# Shaping a minibinder for a hemerythrin-like protein

Our target is a hemerythrin-like domain-containing protein from a Clostridiaceae bacterium: MTTSYNDMTKQELAKHIEEKYHAYLRENLPRTSELLYTVLSSHGSDYHVLFEVYSLFGQLRAILEQHLLKEETLLFSKLGHGNNAFAKKEIAIDLMKEHDRTRHILNRLKDITNGYDTTNILCSDFKQAYVMLNTITQDLLNHYYLEETMLLKEFV

We start from this 65-residue minibinder: MKISRRQFRRIRRRVPRLLRANPNGDFTRAVIEATRRISDDNRYDFEERGVLLKEVYERLRRERR

Predicted structure:
């Protein structure tokens, strides 16, 4: 069934985002960190770029874990209970700035990995690390597009 | 992030010990493991850990040349 976001209330949309996108990130960010550490340990001497991949992903994960918590506790929990439109606007502006920072890191990751290209990678764990990075990248871009166009934009 | 001279020296001293203790280990793995210990001791977050490891590895690799 194709989901129609236009028929959701803001509270329903926020719950959908939390259950689909936030839950996905919470499950897969630690898994990706562990796999990247393993791959760096095994291949870092041959692929020095993996040190930068690991560092950029660490930055991404640190931003995202705080971002998800901030969204849930400061915005999502207050939908439908708000006489404080100014506070919601300030939070929404801050969240959109964090989306920009995240997109910048994702662009850097794509650049240094040549779009997560696995063509000449033979190790299955190494391939899987790039596959997981690519999946997280696409999930985040879809996630932010939904939030920005259907939820955050009305507060800015 | 700038590492302190003390932190860097602790990591540097540990690398030869790890190489001797791990016959299948290599320089890169030894640096990664030594840096992990310092990061754990200082409770560094995911960003700090990656930045520290990148900086330490680059410095130690250059020293070996």

The site is helical. Binder helix 2 meets the target around Y37, L40, G44 and S45, while helix 3 follows it from H48 to R61, and both reach target F51. All structures and binding effects here are computed from modelled interfaces, not measured.

We compare each mutant with the working design, the best so far. Substituted residues are always the binder's, and the partners they touch are the target's.

## I32->V and E47->Y

I32 sits against target Y37, L40 and F51, and E47 against Q59. Introducing these substitutions lowers predicted affinity. Tyrosine keeps Q59, while valine trades L40 and F51 for S41, perhaps too short to fill that hydrophobic patch.

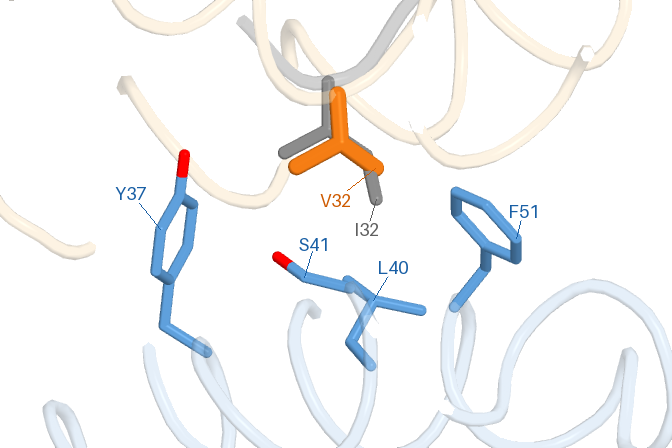
I32->V, with the old side chain gray, the new one orange, and target Y37, L40, S41 and F51 blue. These views use one predicted model apiece and draw its polar contacts as dashes; the text follows the consensus of the predictions, so the two can differ.

## T28->Y and E47->L

T28 lies against target G44, S45 and F51, and E47 touches Q59. The computed verdict is unfavorable. Leucine retains Q59, but tyrosine leaves G44 and F51 for H48. The close approach to a glycine may leave little room for a ring.

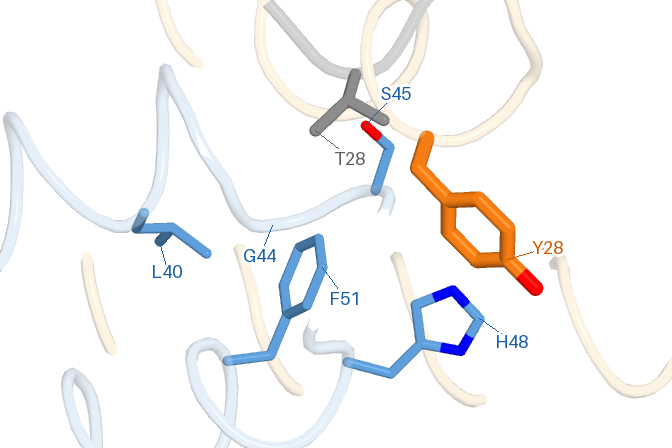
T28->Y beside target G44, S45, H48 and F51.

## Y57->L

Y57, on helix 3, meets target H48 and F51. With leucine there, we expect binding to fall sharply. The mutant cannot be placed reliably, so its contacts are unknown, but those two target rings plausibly favor an aromatic partner.

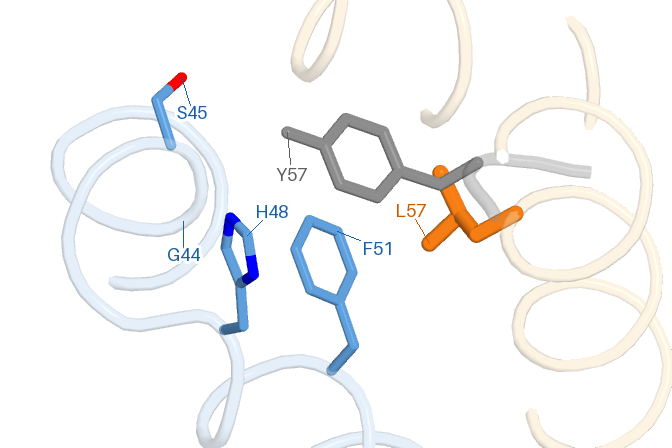
Y57->L near target H48 and F51.

## R36->F, F46->L and E47->A

R36 touches target Y37, F46 covers G58 and R61, and E47 meets Q59. Predicted affinity decreases against the working design. The replacements keep those partners and F36 adds target Y54, but binder T28 loses G44 and I32 loses F51. We cannot single out a cause.

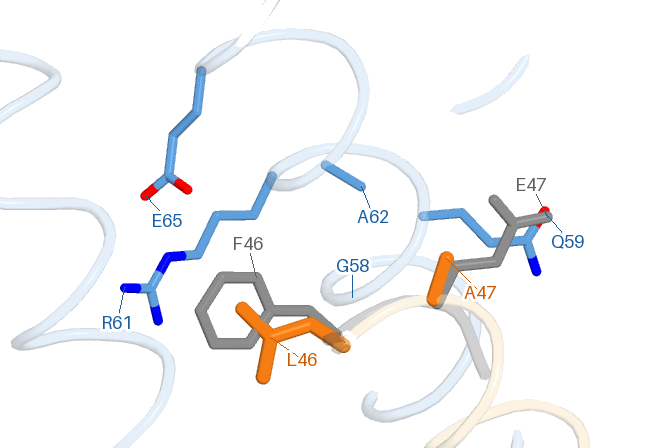
F46->L and E47->A facing target G58, Q59 and R61.

## I32->V and Y57->F

I32 contacts target Y37, L40 and F51, while Y57 contacts H48 and F51. What this pair does to modelled binding is weaken it. Phenylalanine keeps both partners, whereas valine again loses L40, making it the likelier culprit.

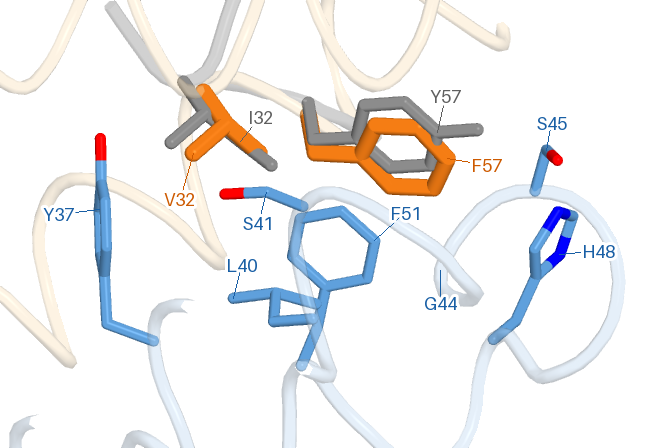
I32->V and Y57->F with target Y37, L40, H48 and F51.

## R29->N

R29, on helix 2, hydrogen-bonds to the backbone of target S41. Introducing asparagine leaves predicted affinity about the same, and we keep arginine. The shorter side chain only grazes S41, so that bond seems to contribute little.

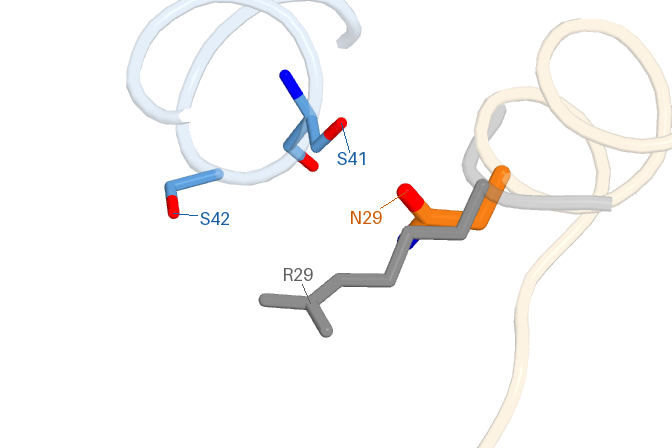
R29->N beside target S41 and S42.

## F46->D and R61->Q

F46 rests on target G58 and R61, while the binder's own R61 touches H48. Here the predicted verdict is unfavorable. Aspartate gains a salt bridge to target R61 and a hydrogen bond to S33, but glutamine hardly reaches H48. The new polar bonds may not repay the lost packing.

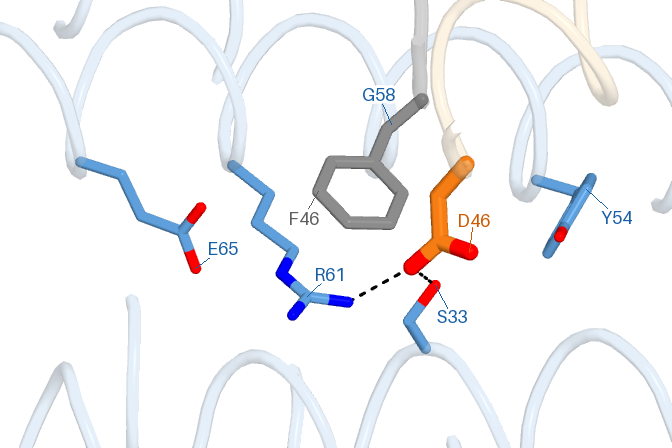
F46->D with target S33, G58 and R61.

## E47->Y, G50->L and L53->M

Along helix 3, E47 meets target Q59, G50 skims Y54 and S55, and L53 contacts F51 and Y54. Binding is expected to fall. Tyrosine reaches target A62 and hydrogen-bonds to E65, leucine meets Y54 and G58, and methionine touches L40 and F51. The binder shifts, suggesting that the added bulk disturbs its fit.

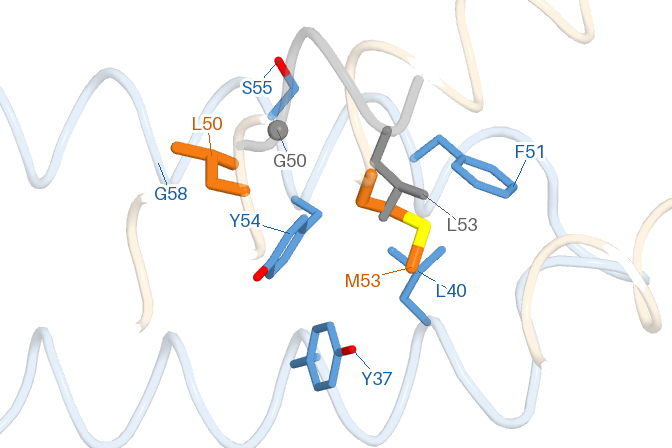
G50->L and L53->M among target L40, F51, Y54 and G58.

## K54->V

K54, on helix 3, forms a salt bridge with target E52. With valine, predicted affinity increases, giving us a new working design.

Valine contacts target Y54, and the binder resettles, with hydrogen bonds from T28 to target H48 and from R29 to S45. Burying a charge costs hydration, so lysine's bridge may be worth less than nonpolar contact, though the repositioning could also explain the gain.

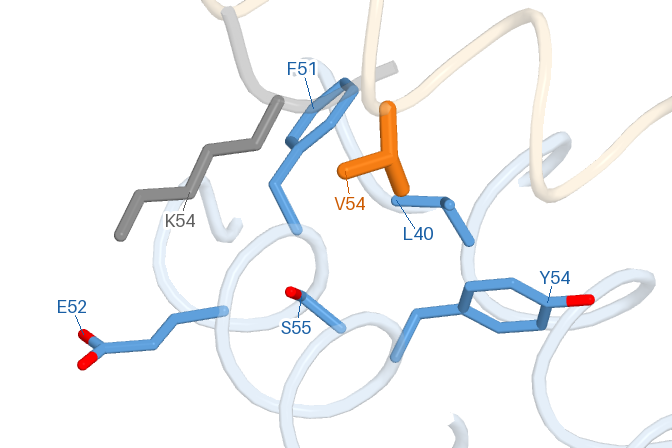
K54->V near target F51, E52 and Y54.

## I32->L and L53->A

I32 now touches target S41, G44, S45 and F51, and L53 touches L40 and F51. These substitutions greatly weaken modelled binding. Leucine at 32 loses S41, and alanine scarcely reaches either partner, probably leaving a gap in the hydrophobic center.

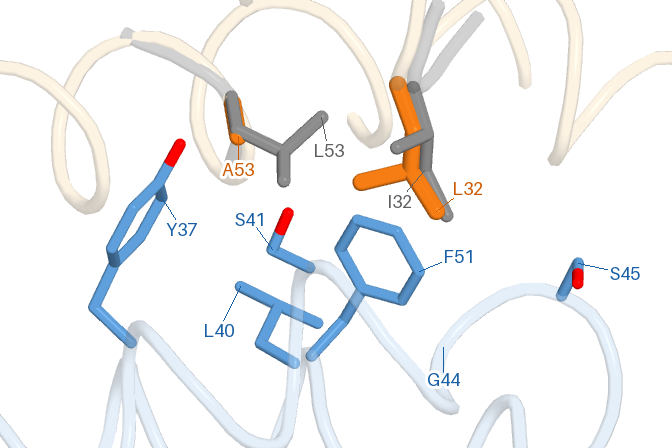
I32->L and L53->A with target L40, S41 and F51.

## G50->V, V51->W and L53->G

G50 brushes target Y37 and Y54, V51 brushes that same Y54, and L53 rests on L40 and F51. Introducing all three lowers predicted affinity sharply. No dependable binding arrangement emerges. Glycine may cost both packing and helix stability, while the larger residues may crowd the interface.

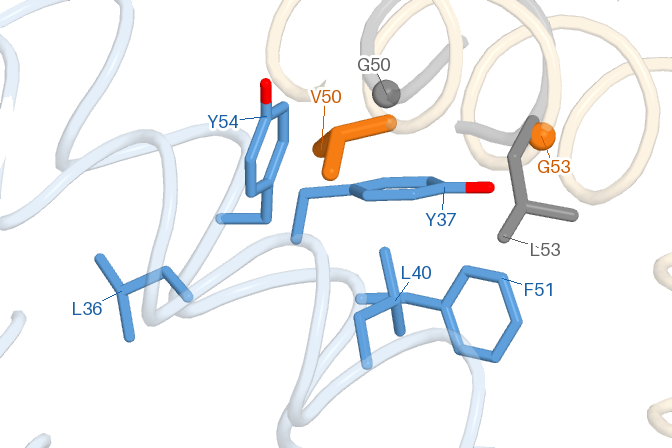
G50->V and L53->G, overlaid on the working design's pose, with target Y37, L40, F51 and Y54.

## I32->Y and Y57->M

I32 lies against target S41, G44, S45 and F51, and Y57 shares F51. The computed verdict is strongly unfavorable. The binder's placement is too uncertain to give contacts, though crowding at 32 and losing the ring at 57 are both plausible causes.

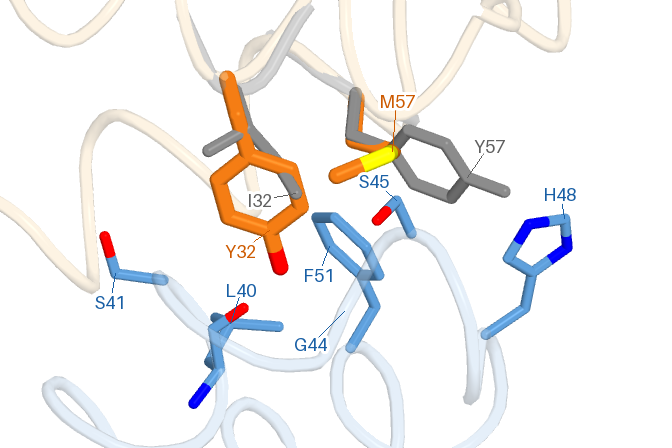
I32->Y and Y57->M, overlaid on the working design's pose, with target S41, G44, S45 and F51.

## V51->I, V54->Y and Y57->F

Binder V51 grazes target Y54, V54 sits against it, and Y57 meets F51. We expect binding to rise, and all three enter the working design.

The binder shifts again. Isoleucine reaches target Q59, the new tyrosine spans F51, E52 and S55, and phenylalanine contacts H48 and F51. Binder D26 and T28 also hydrogen-bond to S45. Two rings around target F51 may explain the gain, but we cannot separate the contributions.

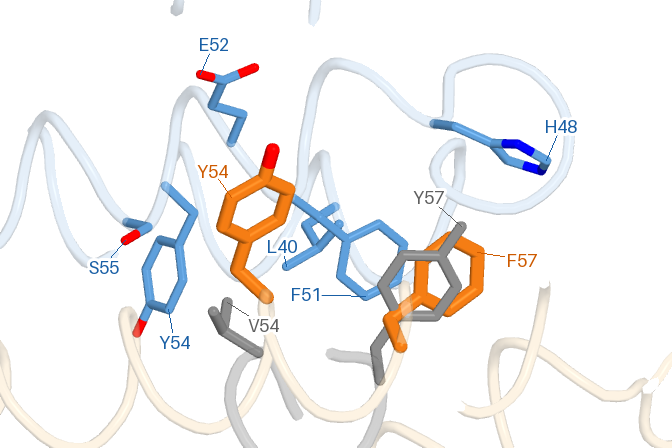
V54->Y and Y57->F against target H48, F51, E52 and S55.

## I32->L and F57->V

I32 is back against target Y37, L40 and F51, with F57 against H48 and F51. Predicted affinity decreases. Leucine exchanges L40 and F51 for S41, hinting that shape matters as well as size. Valine keeps both partners but presumably covers them less well.

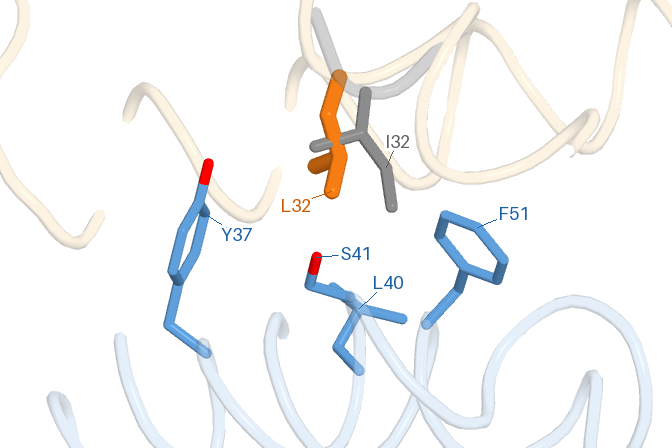
I32->L beside target Y37, L40, S41 and F51.

## F46->L

F46 covers target G58, R61 and A62. Leucine here weakens modelled binding. It retains only target R61, so the broad, flat ring appears better suited to this stretch of helix, where glycine and alanine leave a shallow surface.

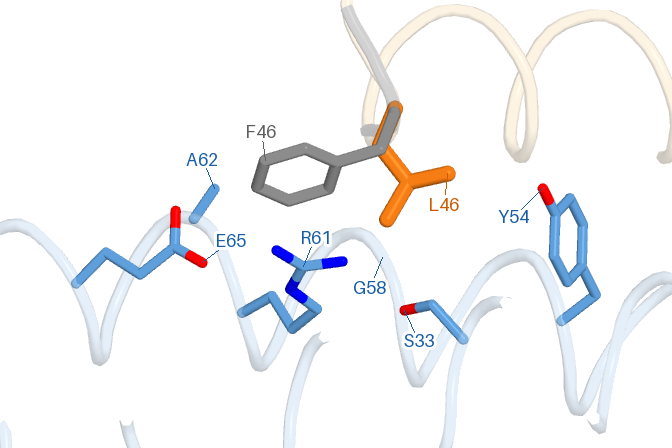
F46->L facing target G58, R61 and A62.

## I32->L, E47->D and Y54->Q

I32 touches target Y37, L40 and F51; E47 touches G58, Q59 and A62; and binder Y54 touches F51, E52 and S55. Introducing this trio greatly lowers predicted affinity. Aspartate loses G58, and although glutamine hydrogen-bonds to S55, both it and leucine give up F51. Uncovering that ring from two sides is a likely cost.

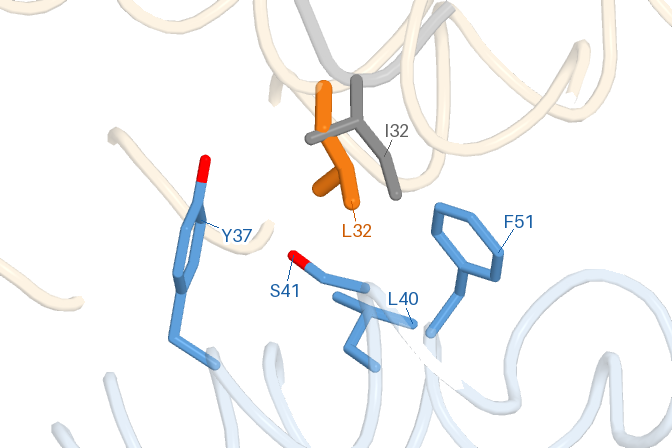
I32->L with target Y37, L40, S41 and F51.

## T28->A and G50->A

T28 contacts target G44, S45 and F51 and hydrogen-bonds to S45, while G50 skims Y54 and S55. The predicted verdict is favorable, and we keep both.

A28 holds the same partners without the hydrogen bond. A50 and binder L53 now rest against target Y54, though F46 loses G58. Alanine favors helices more than either old residue does, so steadier helices and a snugger fit may both help.

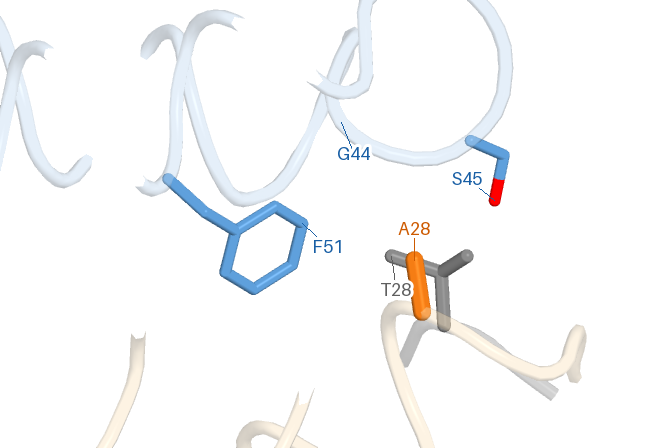
T28->A against target G44, S45 and F51.

## What this target wants

Our best design carries T28->A, G50->A, V51->I, K54->Y (by way of valine) and Y57->F, and is predicted to bind far better than the start: MKISRRQFRRIRRRVPRLLRANPNGDFARAVIEATRRISDDNRYDFEERAILLYEVFERLRRERR

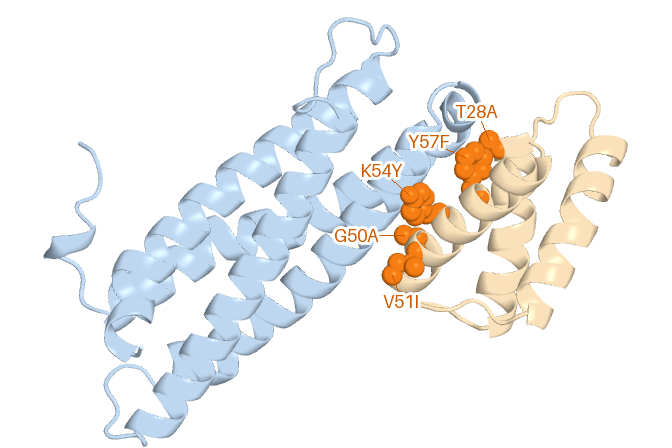
The final complex, with the target pale blue, the binder pale orange, and side chains that differ from the start as orange spheres.

The predictions favor surrounding target F51 with hydrophobic side chains: isoleucine at binder position 32, leucine at 53, tyrosine at 54 and an aromatic ring at 57. They also favor phenylalanine at 46, against target R61 and A62. Alanine suits the close approaches at 28 and 50, and E47 and I51 cover target Q59, while the hydrogen bond from binder R29 looks dispensable.

They discourage shrinking 53, removing the rings at 46, 54 or 57, and adding bulk at 28 or 50. Every mutant replacing I32 fares worse, though always with other substitutions; among these preferences, only positions 46, 54 and 57 are probed singly. Overall, predicted binding here rewards well-fitted packing more reliably than an extra salt bridge or hydrogen bond.